Target, the flagellar secretion chaperone FliS from Atribacterota: MNAYMNVVRSYKQNDIDTSSPLRLVVLLYDGAIRFFQLSEKAYSEGDTGKARMYILRAEKIILELLSSLNFEEGGEIAENLANLYRFIIGHCAEINETKYREIIGANCKILTGLREAWSQLEREPNPE

Starting nanobody, numbered sequentially along the chain: QVQLVESGGGSVQAGGSLRLSCAASGYTDSLKLLGWFRQAPGKEREGVAALMTLIDFTYYADSVKGRFTVSLDNAKNTVYLQMNSLKPEDTALYYCAASSRLSVGVLDPDNYAYWGQGTQVTVSA

Predicted structure:
């Protein structure tokens, strides 16, 4: 079981009124991961303008995820997800020439773990 | 407010191609869902293709997969529907639609707040 499964599973069980269906959440994670990867590719090709544009697109997706959290219903679990999203956003603000790949790698690792956990819950029967 | 204006409709023989355009104006930066719908005589309006602008995700009705392609030109605020291998059953009034909200029902017309006036596509045998 990946490290993020407990966080995601607890959120699903406690946030029955979320505005984002599980399938939409997985699509948003895939989009953010893709934009971080495109940013790294653009950076390696010397196109720093495009690299920054893809970071901003990824951040916009993370902000959408953050805005969709239901803190009233989700409580501490929603706060844990929010902290992970804020961590990812904060990493983007620290990006520079010496930390570029480190930051992209860390953000993608977090998102991939969460994406897999959400995808696994999408395939499971609703425990109502 | 958002205004949508379709163009590019017309008559074509089966097997042909057409490219529809939808020019968007107004508060277009807020649009998260863009869609193409169609209504044939005697039928209900149905979703054809959609694009989620946030993630560049496209989705198609089964009846048009592999033949139609939706795309967005952000510089021109214009969404396109490239229609290839057209069939007589593709004959319909085609509408462009948009929403400022994401949803999974991307081919459901109830999820769209803004609509164009439509452009006629006629495909003859």
């Amino acid at each position: 079981m990946n490290a993020y499964m407990n966080v995601v599973r607890s959120y699903k069980q406690n946030d029955i009124d979320t505005s984002s269906p599980l399938r939409l959440v997985v699509l948003l994670y895939d989009g953010a991961i893709r934009f971080f990867q495109l940013s790294e590719k653009a950076y390696s090709e010397g196109d720093t303008g495009k690299a920054r544009m893809y970071i901003l697109r990824a951040e916009k997706i993370i902000l959408e995820l953050l805005s969709s959290l239901n803190f009233e219903e989700g409580g501490e679990i929603a706060e844990n997800l929010a902290n992970l999203y804020r961590f990812i956003i904060g990493h983007c603000a620290e990006i520079n020439e010496t930390k570029y790949r480190e930051i992209i790698g860390a953000n993608c690792k977090i998102l991939t773990g969460l994406r897999e956990a959400w995808s696994q819950l999408e395939r499971e029967p609703n425990p109502e | 407010q958002v205004q949508l204006v379709e163009s590019g409709g017309g008559s074509v023989q089966a097997g042909g191609s057409l490219r529809l355009s939808c020019a968007a104006s107004g508060y277009t930066d807020s649009l998260k869902l863009l869609g193409w719908f169609r209504q044939a005589p005697g039928k209900e309006r149905e979703g054809v293709a959609a694009l989620m602008t946030l993630i560049d995700f496209t989705y198609y009705a089964d009846s048009v997969k592999g033949r139609f392609t939706v795309s967005l030109d952000n510089a021109k605020n214009t969404v396109y529907l490239q229609m290839n291998s057209l069939k007589p059953e593709d004959t319909a009034l085609y509408y462009c639609a948009a929403s400022s909200r994401l949803s999974v029902g991307v081919l459901d017309p109830d999820n769209y707040a803004y609509w164009g006036q439509g452009t006629q596509v006629t495909v003859s045998a």

All structures and outcomes here are computed rather than measured, so every statement about binding is a prediction.

## Trial 1

Q: How does D56G, in the binder's CDR2, compare with the starting design, which serves as the first reference?

A: It is strongly disfavored by the calculation. Asp56 forms a salt bridge with target Arg57, and the glycine variant yields no reliable model of the complex. Glycine removes the charge and loosens the backbone, either of which could cost the loop its hold.

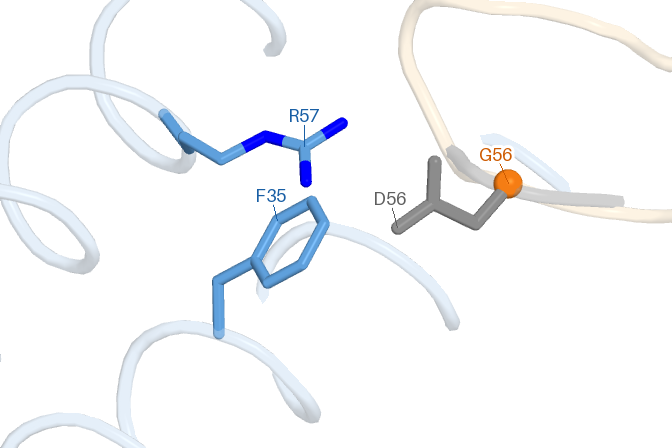
D56G laid onto the earlier design's pose near target Phe35 and Arg57, with the old side chain gray, the new one orange and target residues blue. Throughout, dashed lines are the polar contacts of just the one model drawn; the text follows the consensus of the predictions, so the two can differ.

## Trial 2

Q: What does the CDR1 mutation D29E do?

A: It scores level with the reference and is not kept. Asp29 only grazes target Lys60, and the longer glutamate does the same. With the charge preserved and so little contact, the extra length seems not to matter.

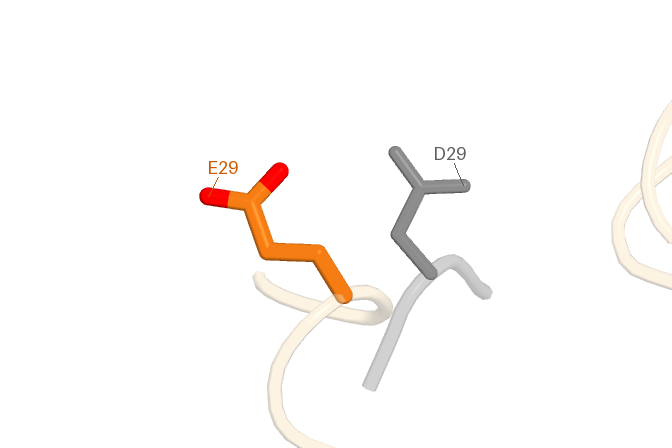
D29E, with no target residue near enough to be drawn.

## Trial 3

Q: How does M52E fare in CDR2?

A: It scores far below the reference. Met52 rests against target Leu24, whereas with glutamate the complex cannot be modeled with confidence. A likely reason is that a charged group gives up its surrounding water and gains no partner on this nonpolar surface.

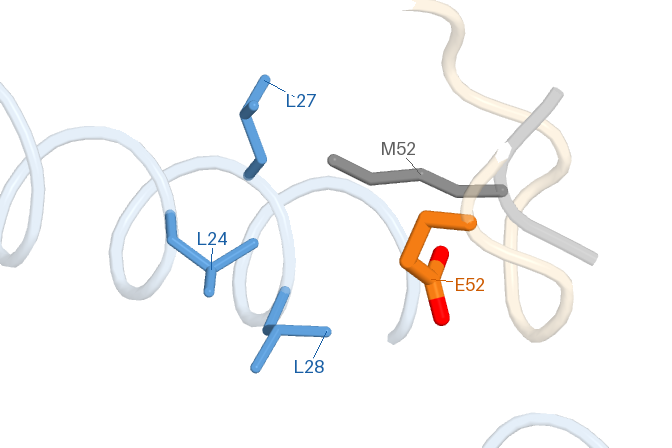
M52E beside target Leu24, Leu27 and Leu28.

## Trial 4

Q: What follows from L54V, also in CDR2?

A: The calculation heavily disfavors it. Leu54 lies against target Lys60, Ile61 and Glu64, and the valine variant has no dependable binding pose. Valine is also hydrophobic, but it is shorter and branches nearer the backbone, so shape probably matters here.

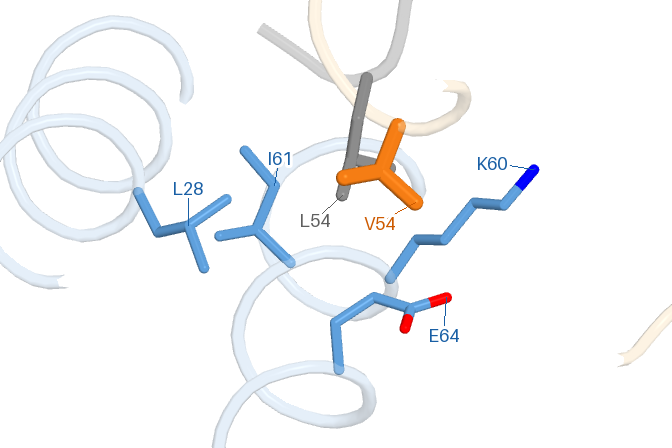
L54V among target Leu28, Lys60, Ile61 and Glu64.

## Trial 5

Q: Where does the CDR3 mutation L102Y land?

A: It lands far below the reference. Leu102 nestles against target Leu24, Leu28 and Glu64, while tyrosine leaves the binder's placement uncertain. A rigid ring with a polar tip may fit poorly where leucine meets other leucines.

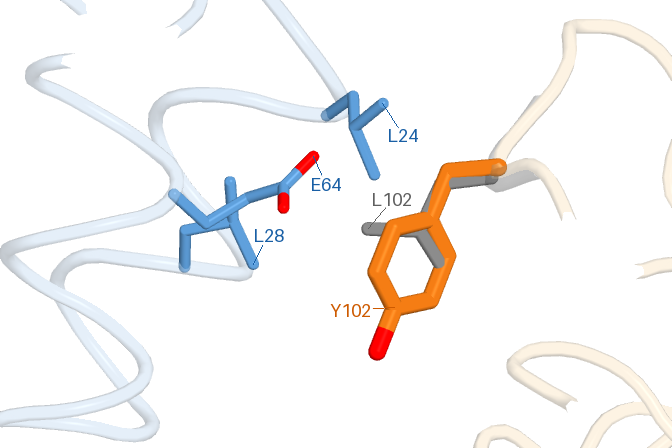
L102Y laid onto the earlier design's pose, near target Leu24, Leu28 and Glu64.

## Trial 6

Q: How does the calculation treat V104E in CDR3?

A: The mutation is favored and joins the reference. Val104 touches target Pro21 and Leu24; glutamate keeps the Pro21 contact and trades Leu24 for Arg23. No salt bridge appears in this model, but an acid next to a positive arginine is a plausible source of the gain.

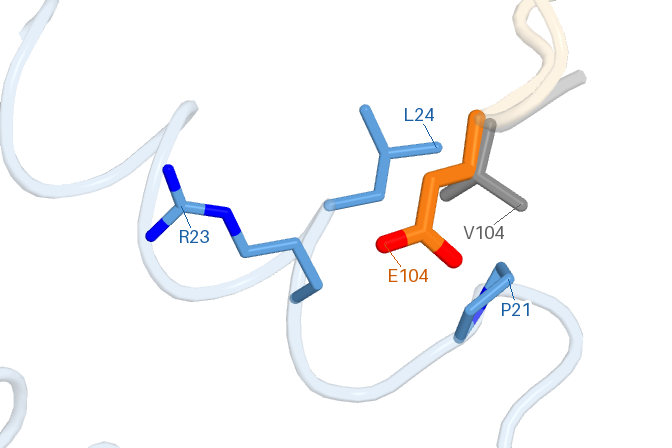
V104E near target Pro21, Arg23 and Leu24.

## Trial 7

Q: What happens when D56W in CDR2 is paired with L102Q in CDR3?

A: The pair scores far below the reference. Trp56 leans on target Phe35 and Arg57 but cannot make aspartate's salt bridge. The polar Gln102 retains target Leu24 while losing Leu28 and Glu64. Binder Thr53 also loses its backbone hydrogen bond to target Arg57, and binder Ile55 its contact with target Leu27. Both mutations remove interactions, so the blame cannot be apportioned.

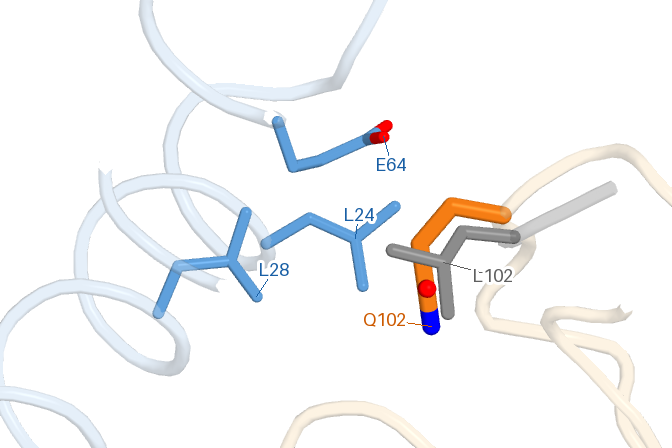
L102Q beside target Leu24, Leu28 and Glu64.

## Trial 8

Q: What is the effect of G105R in CDR3?

A: The result is essentially unchanged, and the reference keeps its glycine. Neither Gly105 nor Arg105 makes lasting contact with the target, so the added charge appears to have no partner in this design.

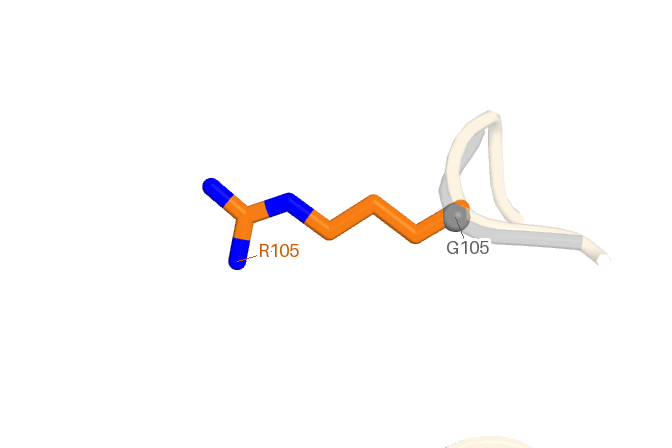
G105R, with no target residue within drawing range.

## Trial 9

Q: How does F57R, in the binder's CDR2, compare?

A: It scores above the reference and is carried forward alongside V104E. Binder Arg57 lies against target Leu27 just as Phe57 does, while binder Ile55 loses its own contact with that leucine. Arginine's hydrocarbon stem can evidently stand in for the ring, but the contacts do not explain the improvement.

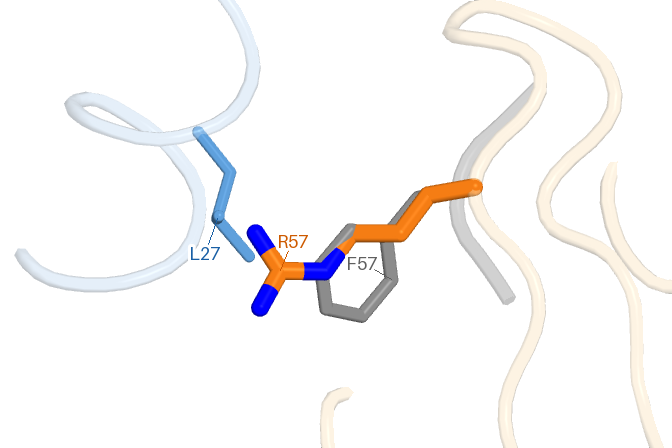
F57R next to target Leu27.

## Trial 10

Q: What does L102F do in CDR3?

A: It is strongly disfavored. In the current reference, Leu102 touches target Leu28 and Glu64; phenylalanine keeps Leu28 and exchanges Glu64 for Leu24. Since tyrosine also fares badly, the trouble is probably the bulk or flatness of a ring, beyond any effect of tyrosine's hydroxyl.

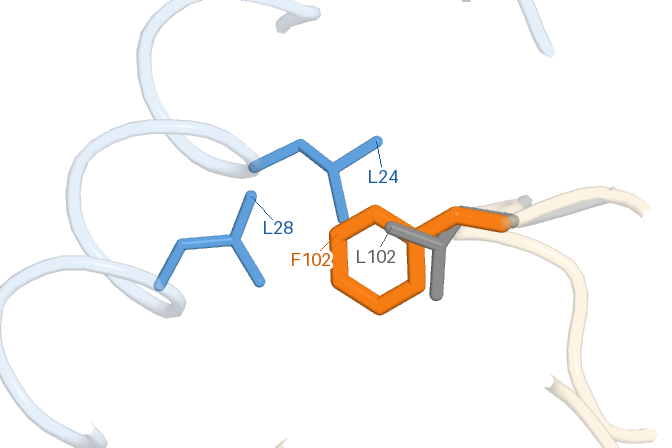
L102F near target Leu24 and Leu28, with the old binder laid onto the new pose.

## Trial 11

Q: How does L54Y fare in CDR2?

A: It falls far below the reference. Leu54 now sits against target Lys60 and Glu64, and the tyrosine variant gives no trustworthy pose. Together with the valine result, this suggests a site closely matched to leucine, with little tolerance for a smaller or larger residue.

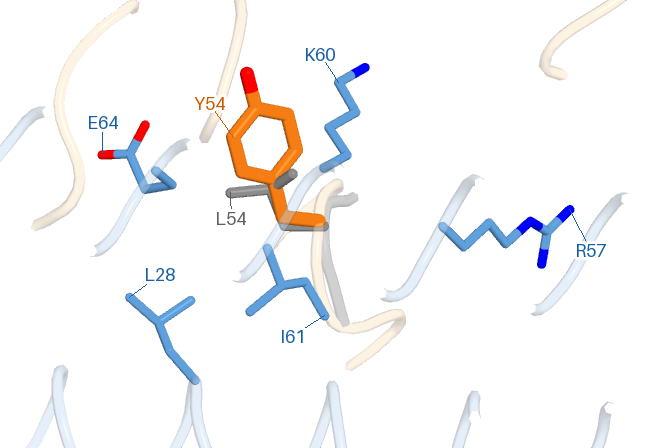
L54Y among target Leu28, Arg57, Lys60, Ile61 and Glu64.

## Trial 12

Q: What comes of the CDR2 mutation D56R?

A: The calculation disfavors it. Arg56 reaches target Phe35, but aspartate's salt bridge gives way to a positive charge close to target Arg57. Binder Thr53 loses its backbone hydrogen bond to that arginine, and binder Arg57 comes off target Leu27. Repulsion and added length may both unsettle the loop.

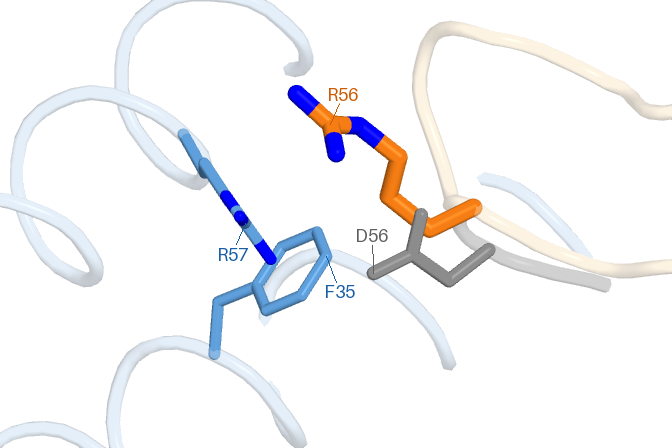
D56R beside target Phe35 and Arg57.

## Trial 13

Q: How does D56E compare at the same position?

A: It scores below the reference. Glu56 keeps the salt bridge with target Arg57 and adds contact with Phe35. However, the backbone hydrogen bond from binder Thr53 disappears, binder Ile55 leaves target Ile61, and binder Arg57 leaves target Leu27. Charge alone is therefore not enough: aspartate's short reach seems to hold the loop where its neighbors can engage.

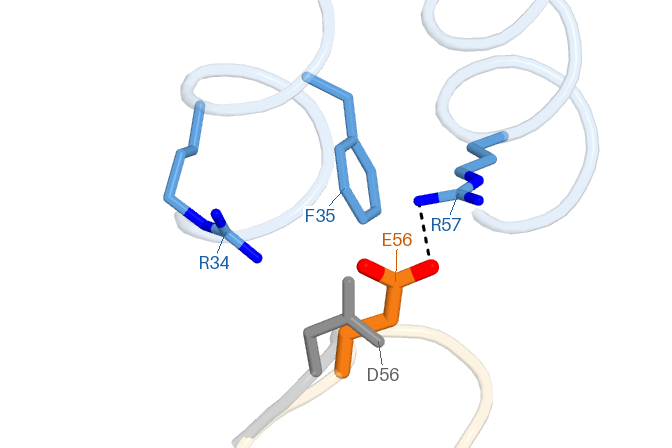
D56E near target Arg34, Phe35 and Arg57.

## Trial 14

Q: What happens when G105R and V106A are made together in CDR3?

A: The pair is favored, and both mutations enter the reference. Unlike the glycine, Arg105 forms a salt bridge with Asp17 in a target loop. Position 106 has no stable target contact as either valine or alanine. Binder Leu54 gains target Ile61 and binder Glu104 gains target Leu27, although binder Arg57 now lies near the like-charged target Arg23.

G105R alone made no difference in trial 8, so the smaller Ala106 may help the loop present the arginine. However, F57R has been added since then and V106A is not tested alone, so neither mutation can take sole credit.

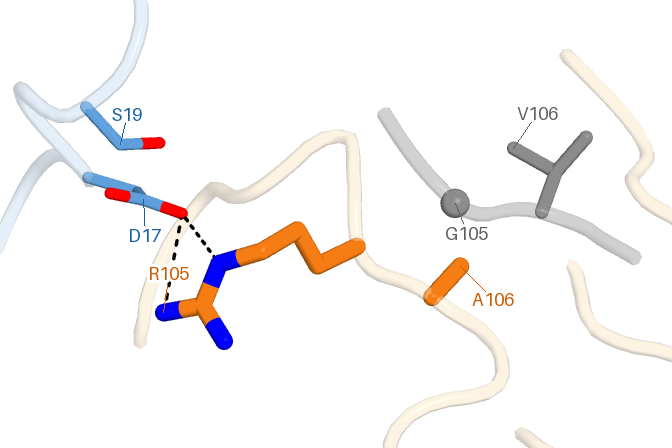
G105R and V106A near target Asp17 and Ser19.

## Trial 15

Q: What results from combining L54Y in CDR2 with R105S in CDR3?

A: This variant scores far below the reference, which stays in place. The mutations replace Leu54, here touching target Leu28, Lys60, Ile61 and Glu64, and Arg105, the partner of target Asp17. No credible pose emerges. L54Y alone had the same effect earlier, so the trial says little about the cost of R105S.

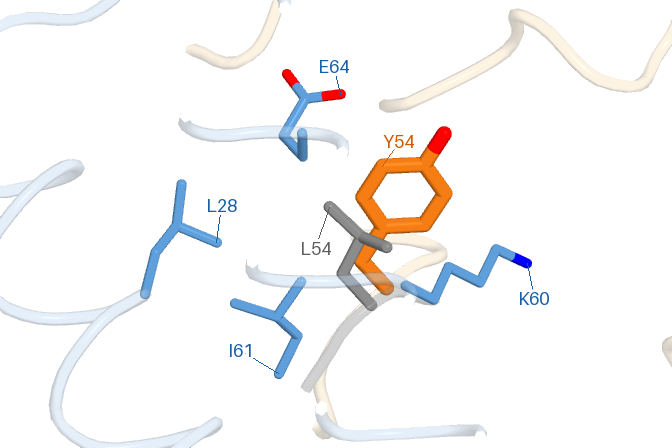
L54Y beside target Leu28, Lys60, Ile61 and Glu64.

## What the target wants

The best design comes from trial 14 and carries F57R, V104E, G105R and V106A. It scores far above the start, and its interface is predicted with confidence.

Final sequence: QVQLVESGGGSVQAGGSLRLSCAASGYTDSLKLLGWFRQAPGKEREGVAALMTLIDRTYYADSVKGRFTVSLDNAKNTVYLQMNSLKPEDTALYYCAASSRLSERALDPDNYAYWGQGTQVTVSA

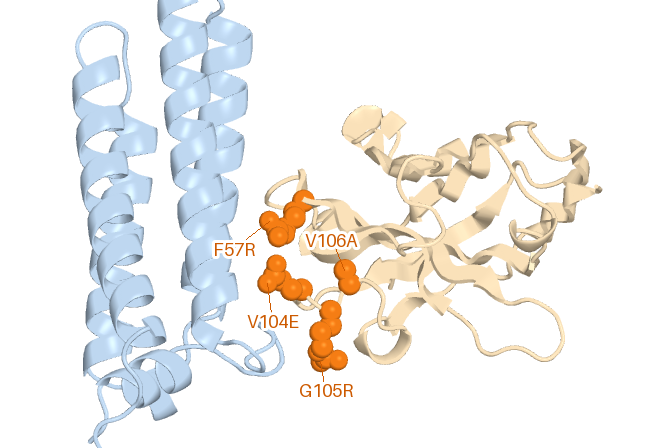
The final complex, with the target pale blue, the binder pale orange and side chains that differ from the start as orange spheres.

The predictions favor nonpolar, nonaromatic side chains against the target's helical patch of Leu24, Leu27, Leu28 and Ile61. Binder Met52, Leu54, Ile55 and Leu102 cover it, although Ile55 is never varied. Arginine is preferred to phenylalanine at binder position 57, beside target Leu27.

Around that patch, the models favor matched charges. Binder Asp56 pairs with target Arg57, which also hydrogen-bonds to the backbone of binder Thr53, and the unvaried binder Lys32 pairs with target Glu64. In the final CDR3, Glu104 forms a salt bridge with target Arg23, while Arg105 forms one with target Asp17 and Ser103 hydrogen-bonds to that same aspartate. Arginine at 105 is favored only in the design that also has alanine at 106.

The calculations argue against an acid at binder position 52, valine or tyrosine at 54, and aromatic rings at 102. At 56 they disfavor every replacement tried, even glutamate, pointing to a need for both negative charge and short reach.